The target is a TfoX/Sxy family protein from Acuticoccus.

Target sequence: MDEADLQDLFAPFGPVTVNRMFGGKGVWADGVMIALVAYGELYMKTDAANAPMFEGEAPFSFRRGEKTITTNLVKLPAACFDDADMLVRYAASSLEAARRSAAKKPPRRARRGVRKER

Starting binder sequence: HQVNIDELVQKAMEELARDAKQNPGQDILAYAMHIFLRLSDEFQQAMARSGKSAEERERYRRSFEKHQPRMQRAAERLEKEQKKKQ

The predicted pose of the binder on its target:
């Protein structure tokens, strides 16, 4: 998939920016990365909240020595390529997952005296 | 914590080179993608901690993205060197 193909695919969802990386491509919306193209496959950002939508789809994985490293990027279901409503739902879920990841609380915020007894 | 993009990228490039030596036959470009994804997450978390606006975060993201060609060239050199040994 080239940049034009990705922009066409995501058009029902909204504008995206595509950059090249390491023989693949990153897909960005609203300042966060929502997808990766690697080895001819499109993988979407996931977390615990949207992972059920991707049940049964393969994650982006690769070999490191004898081990396999598995990421939180999961293959876009094939039906999304032919169903714009489905594509929009999946892309939106990945944007929210990326936003949650970027908004993770700093390690020390929970201890700064705003806590009330109860 | 303060974000030094040049330092992050330099450390990532050193990690990539070391790992390529220690793991002959690994997928160097996939590992470089993994490192870049990890850096992107770390960078976005640091931006969230900074209190910067969405506009400022986007400007920093564009600045971070400018360092990707350095890492890509390093990964491609390492891959080319690996293939020559085969």

All structures and binding effects described here are computed predictions, not experimental findings.

Round 1 makes the substitution E14R in the binder's first helix, where E14 has no lasting contact with the target. Predicted binding is essentially unaffected. The arginine finds no partner either, which probably explains why the charge reversal matters so little. The starting design remains the baseline.

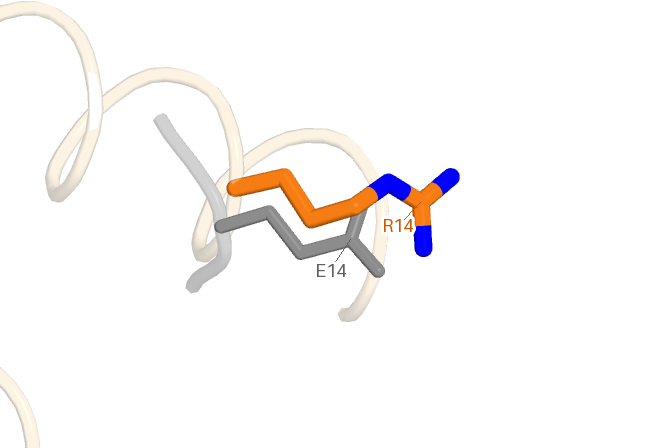
E14R, with the old side chain in gray and the new one in orange; target residues, blue in these close-ups, are too distant to appear here. Here and below, any dashes link polar atoms that lie close in one sampled model; the discussion ignores those that don't recur across predictions.

Round 2 tries H34Y/R49E/E65L. H34, in the second helix, rests on target F62, the loop residue R49 lies against target P106, and E65, in the third helix, meets target N19. There is reason to expect stronger binding, and this variant becomes the baseline. Y34 keeps F62 and reaches target I69 and T71, L65 settles on target W28, and E49 leaves the interface. Added hydrophobic contact is a plausible cause, though no single substitution can be credited.

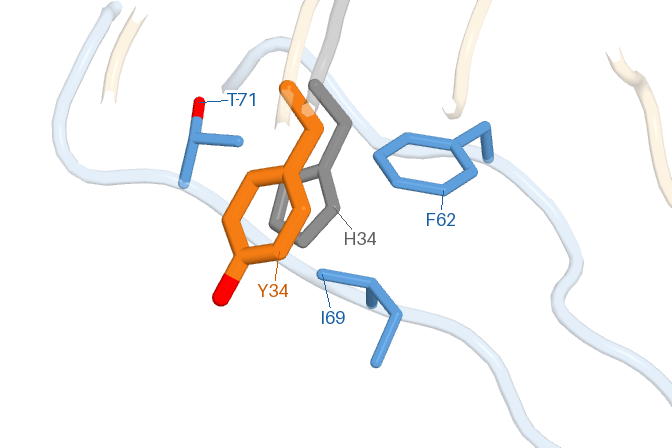
H34Y with target F62, I69 and T71.

Round 3 tests A30P/S40M/R61H. In the second helix, A30 sits against target Y39 and F62 and S40 grazes target W28 and M33, while R61 in the third lies on target W28 and G31. The predicted outcome is a loss, so the baseline stays. P30 keeps the alanine's partners and M40 makes fuller contact with the serine's, but H61 loses G31. Shortening the arginine may cost more than the methionine adds.

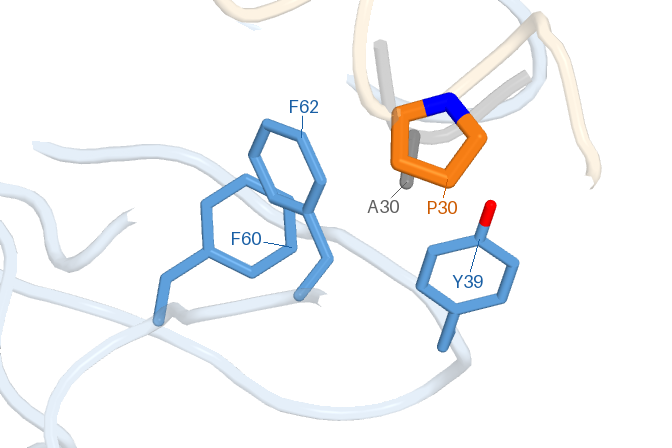
A30P with target Y39, F60 and F62.

Round 4 combines A32Y/D41A/L65Y. A32 touches target F22, D41 forms a salt bridge with target K45, and L65 rests on target W28. Versus the baseline, this variant is probably a far weaker binder, and it is dropped. It cannot be placed reliably on the target, so there are no new contacts to read. Crowding by either tyrosine or loss of the salt bridge could be responsible.

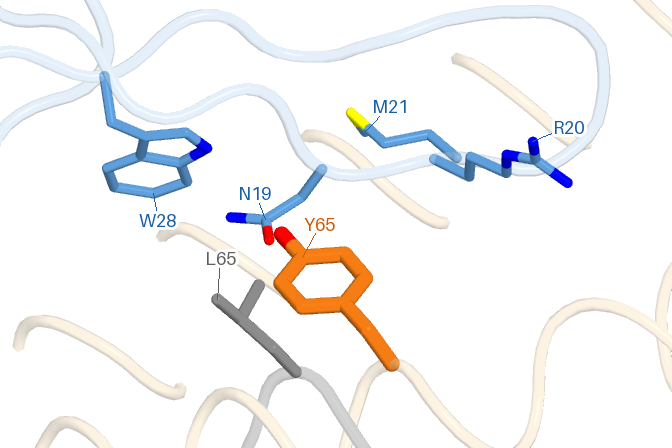
L65Y with target N19, R20, M21 and W28.

Round 5 makes Q44W/R61M/Q72M. Q44 hydrogen-bonds to the backbone of target G31, and R61 lies on that glycine and target W28. Q72, in the third helix, both touches target F22 and hydrogen-bonds to its backbone. Predicted binding suffers, and the baseline holds. W44 spreads over target G31, V32 and A102, M61 keeps only W28, and M72 stays on F22. Both backbone hydrogen bonds are gone, suggesting that nonpolar contact does not make up for them.

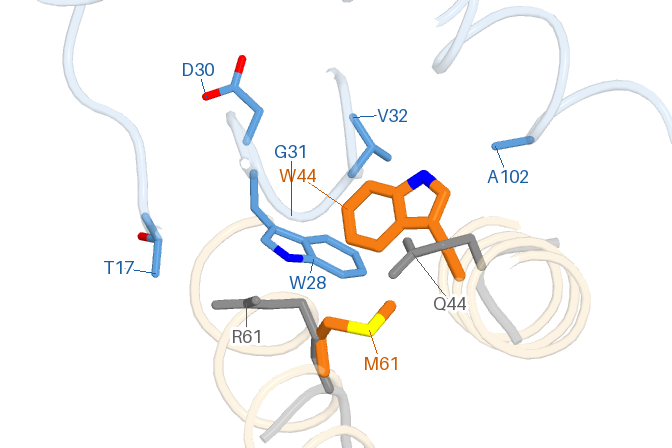
Q44W and R61M with target T17, W28, D30, G31, V32 and A102.

Round 6 tries D19P/L29V/Q45A. D19, in the first helix, pairs with target R64, and L29 brushes target F22 and Y39. Q45 touches target A102 and hydrogen-bonds to the backbone of target S101. Binding is expected to be weaker, and nothing is kept. V29 rests on F22, but P19 only skims R64 and A45 only skims target A102 and K105. The lost salt bridge and hydrogen bond are likely costs, and proline may also strain the helix.

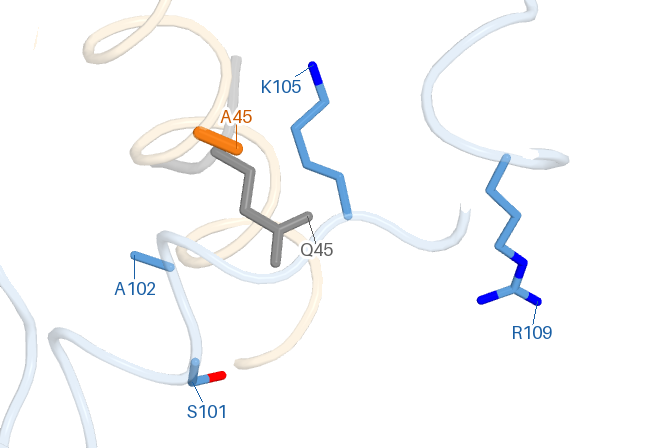
Q45A with target S101, A102, K105 and R109.

Round 7 tests K11L/Q45T/R61Y. K11, in the first helix, has no regular partner, while Q45 engages target S101 and A102 and R61 engages target W28 and G31. The modelled result is a loss of binding, leaving the baseline in place. L11 stays clear of the target, T45 makes only glancing contact with target K104, and Y61 loses both of the arginine's partners. The original long, flexible side chains at 45 and 61 seem better able to reach the surface.

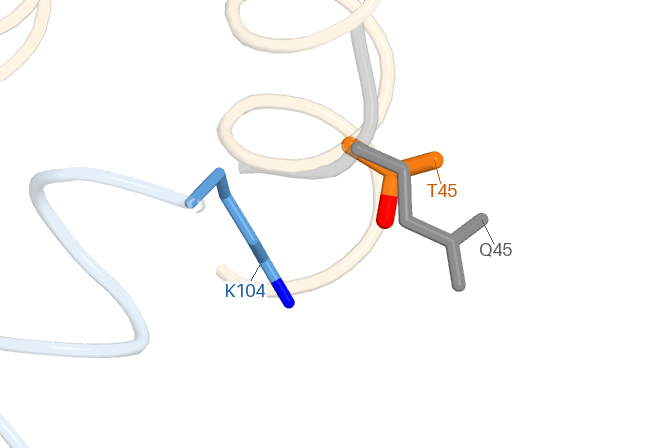
Q45T with target K104, the old binder overlaid on the new pose.

Round 8 combines D27E/M71Q/A75P. D27, in the loop before the second helix, hydrogen-bonds to target Y39, and M71 and A75 in the third helix both touch target F22. This variant is probably a much weaker binder than the baseline and is set aside. No dependable arrangement of the complex emerges. A polar glutamine and a helix-breaking proline may together spoil the seat for F22, but the three effects cannot be separated.

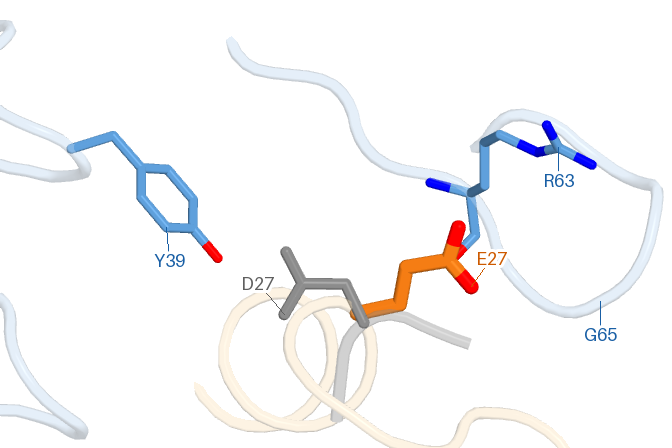
D27E with target Y39, R63 and G65.

Round 9 makes R61H alone, replacing the arginine that lies on target W28 and G31. Predicted binding suffers, so R61 stays. The histidine still touches both residues, while more distant contacts fade, including binder A30 with target Y39 and binder L37 with target M21. The local contacts do not explain the loss, but this substitution alone could account for the outcome of round 3.

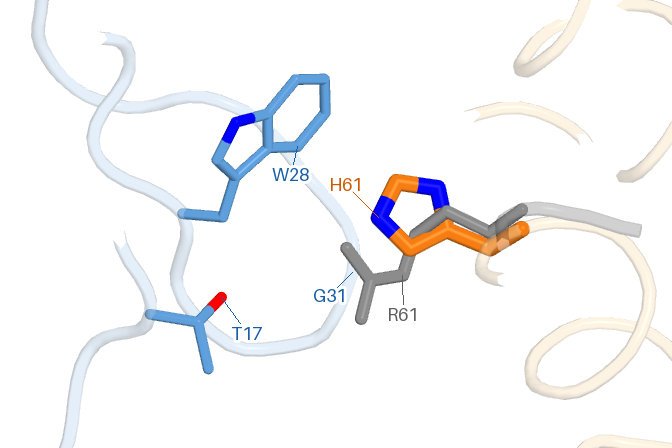
R61H with target T17, W28 and G31.

Round 10 tries F36W/E42N/E49Q. F36, in the second helix, rests on target M21 and F22, and neither glutamate has a stable partner. There is reason to expect binding that is neither stronger nor weaker, and the baseline is unchanged. W36 keeps the same partners, N42 remains free, and Q49 hydrogen-bonds to the backbone of target K104. Position 36 appears to have room for a larger ring, with no evident benefit.

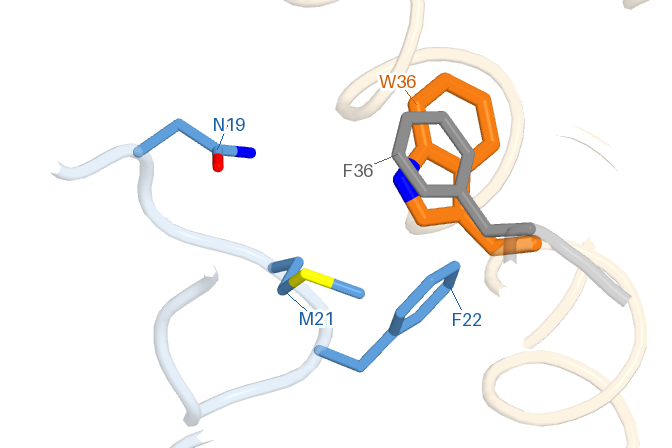
F36W with target N19, M21 and F22.

Round 11 isolates A30P, at the alanine facing target Y39 and F62. The prediction is no real change, so A30 is retained. P30 keeps both partners, and binder D27 trades its hydrogen bond with Y39 for a backbone hydrogen bond to target R64. Proline is probably tolerated because it sits near the start of the helix, and it is an unlikely sole cause of the loss in round 3.

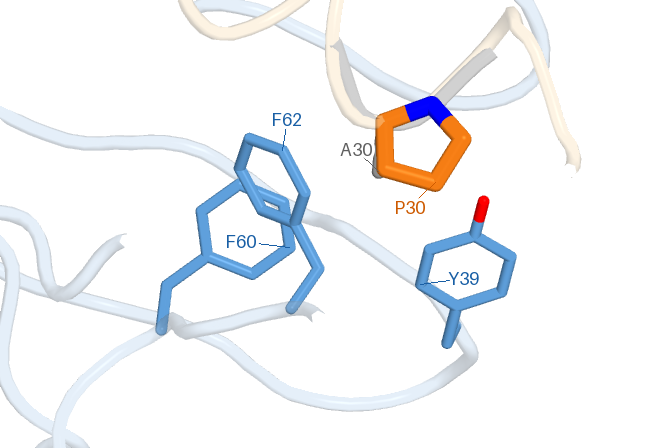
A30P with target Y39, F60 and F62.

Round 12 tests L65V, shortening the leucine that rests on target W28. Versus the baseline, this is probably an equally good binder, and L65 stays. The valine holds W28 and also touches target N19, so either aliphatic side chain seems sufficient to cover this spot.

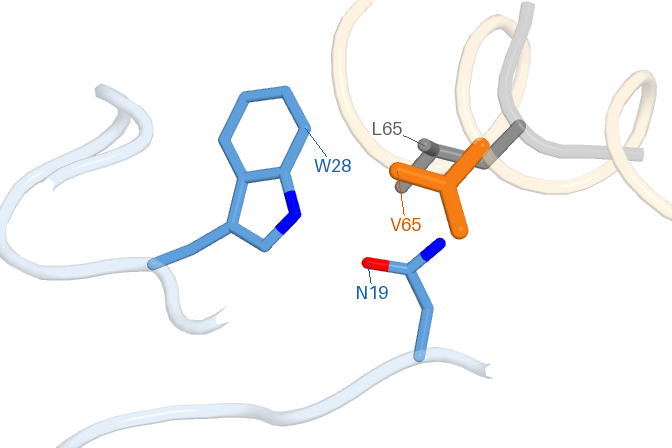
L65V with target N19 and W28.

Round 13 makes A75D, at the third-helix alanine beside target F22. Predicted binding suffers badly, and the substitution is rejected. D75 still touches F22 and even hydrogen-bonds to the backbone of target G23. The likely problem is the cost of stripping water from a carboxylate next to an aromatic ring, which the new bond would not repay.

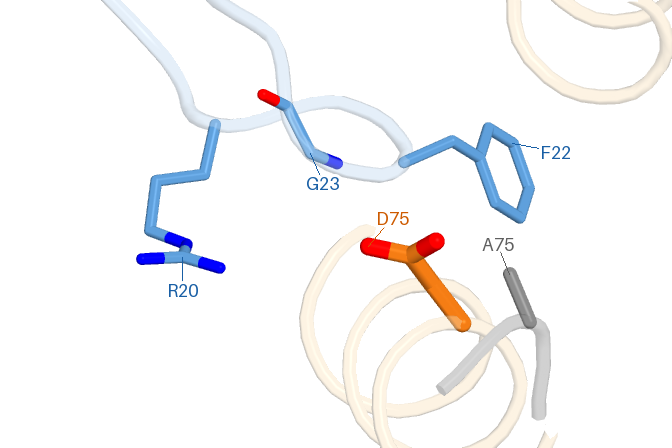
A75D with target R20, F22 and G23, the old binder overlaid on the new pose.

Round 14 combines D27E/F36W/Q72R. D27 hydrogen-bonds to target Y39, F36 rests on target M21 and F22, and Q72 holds F22 by both ring and backbone. Weaker binding is expected, so the baseline stands. E27 gives up Y39 for a backbone hydrogen bond to target R64, and W36 keeps its partners. R72 loses the hydrogen bond and brings a positive charge close to target R20. It is the leading suspect, since W36 and a similar exchange at 27 were tolerated in rounds 10 and 11.

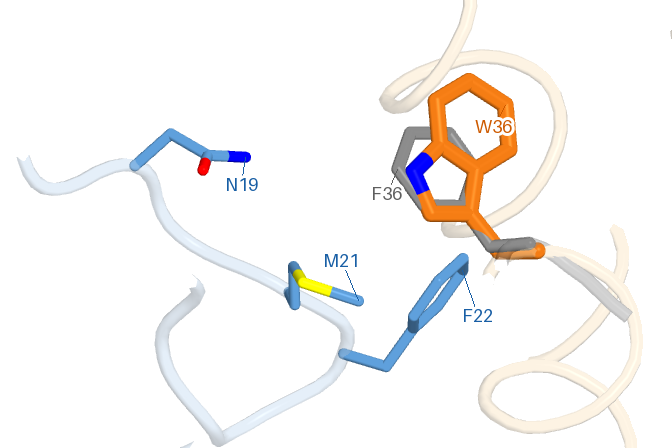
F36W with target N19, M21 and F22.

Round 15 tries D19E/Q26L/D27P. D19 forms a salt bridge with target R64, Q26 in the following loop lies against the same arginine, and D27 hydrogen-bonds to target Y39. The predicted outcome is an improvement, and all three enter the baseline. E19 preserves the salt bridge, L26 stays against R64, and P27 now rests on target F62. A stiffer, more hydrophobic loop may suit this aromatic ring and the arginine's aliphatic stem, though the individual contributions are unknown.

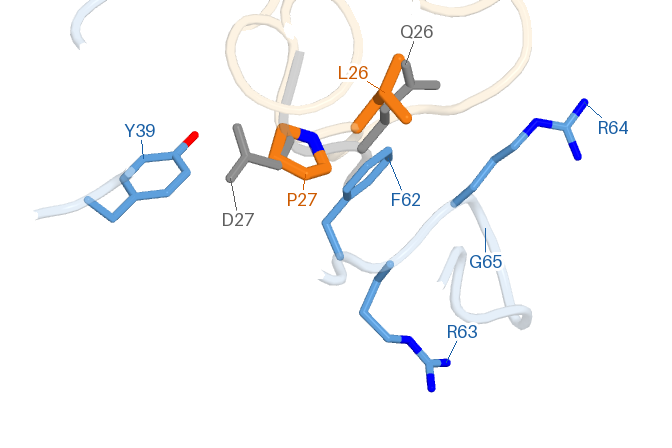
Q26L and D27P with target Y39, F62, R63, R64 and G65.

Round 16 makes K11E, at a lysine with no persistent target contact. The variant is probably a stronger binder than the baseline and replaces it. E11 forms a salt bridge with target R112, and binder E42 comes into contact with target P107. The target's C-terminal stretch is rich in arginine and lysine, so swapping a positive charge for a negative one plausibly turns repulsion into attraction.

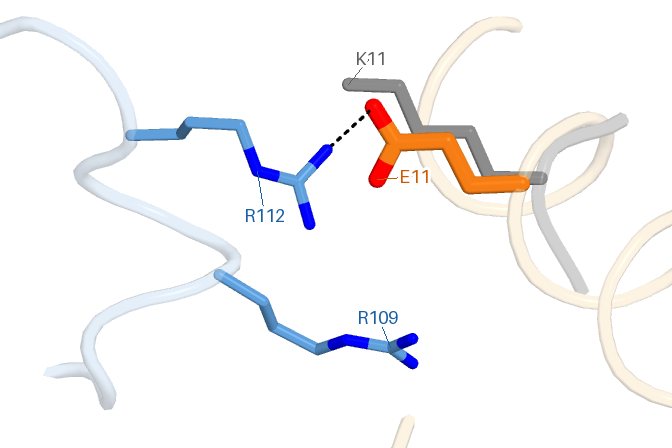
K11E with target R109 and R112.

Round 17 tests M33L/R61H/F64L. Binder M33, in the second helix, reaches among target F22, A38 and F60. R61 lies on target W28 and G31, and binder F64 in the third helix has no consistent partner. Predicted binding suffers severely, and none of these is kept. L33 exchanges A38 for target L36, H61 loses G31, and L64 stays off the target. R61H is already unfavorable alone, and a poorer fit of the branched leucine at 33 or looser binder packing at 64 may add to the cost.

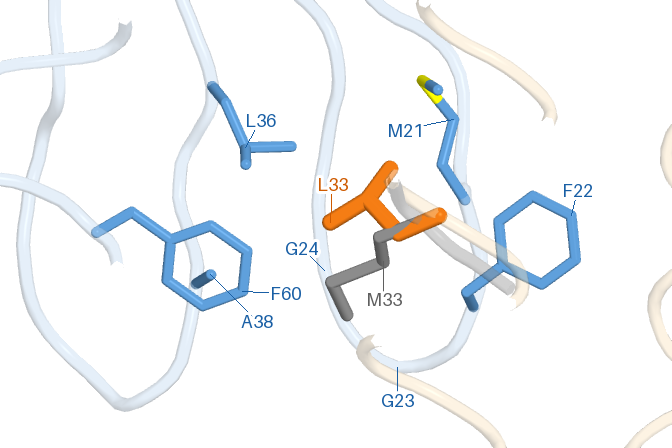
M33L with target M21, F22, G23, G24, L36, A38 and F60.

Round 18 combines Y31V/A48L/E49I. Binder Y31, in the second helix, touches target F62 and I69. In the loop after that helix, A48 grazes target A102, and E49 by now touches target P106 and pairs with target R111. There is reason to expect stronger binding, and the variant becomes the baseline. V31 keeps F62, L48 makes no sustained contact, I49 rests on A102, and binder S50 meets target A103. The loop may sit better against this alanine-rich stretch despite losing a salt bridge, though no substitution is tested separately.

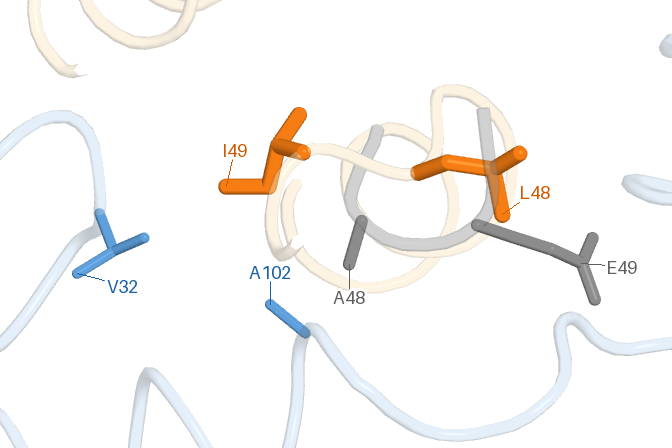
E49I and A48L with target V32 and A102, the old binder overlaid on the new pose.

Round 19 makes Q72D, at the glutamine that touches target F22 and hydrogen-bonds to its backbone. The computed outcome is a large loss, and Q72 is retained. D72 keeps both interactions, while distant contacts disappear, namely binder H1 with target V114 and binder L8 with target R109 and A110. The local contacts do not account for this, but as at position 75, a partly buried charge beside F22 is a plausible cause.

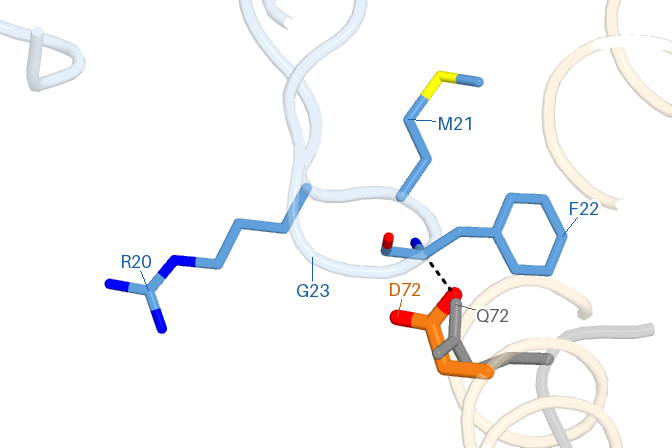
Q72D with target R20, M21, F22 and G23.

The best design overall is the round 18 variant, carrying K11E/D19E/Q26L/D27P/Y31V/H34Y/A48L/R49I/E65L relative to the start. It is predicted to bind far better than the starting design, and its interface is modelled with confidence.

Final binder sequence: HQVNIDELVQEAMEELAREAKQNPGLPILAVAMYIFLRLSDEFQQAMLISGKSAEERERYRRSFLKHQPRMQRAAERLEKEQKKKQ

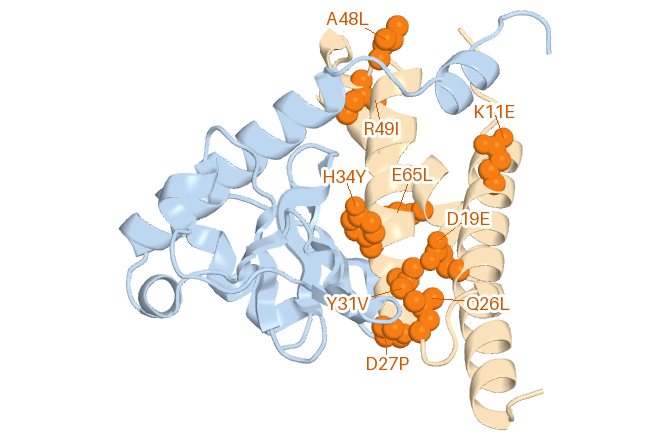
The whole final complex, with the target in pale blue, the binder in pale orange and side chains that differ from the start as orange spheres.

The predictions favor, above all, an uncharged, mostly hydrophobic seat for target M21 and F22, built from binder L29, A32, M33, F36, L37, Q68, M71, Q72 and A75. Position 75 does best as alanine and 72 as glutamine, which also bonds to the target backbone. Around target F62 they favor nonpolar and aromatic side chains: proline at 27, alanine or proline at 30, valine at 31 and tyrosine at 34. Target W28 is best served by arginine at 61, with leucine or valine at 65.

Toward the edges, the predictions favor acids facing the target's basic residues, with binder E11 at R109 and R112, E19 at R64 and D41 at K45. They also favor keeping binder Q44 and Q45, which bond to the target backbone, and they accept isoleucine at 49 against target A102. Of these, only E11 is shown to help on its own.

The clearest things to avoid are aspartate at 72 or 75 and histidine at 61, each predicted to weaken binding by itself. Other replacements at 61 and 72, shorter residues at 45, leucine at 33, tyrosine at 32 or 65 and proline at 19 or 75 appear only in losing combinations, so they are suspect but not individually shown to be harmful.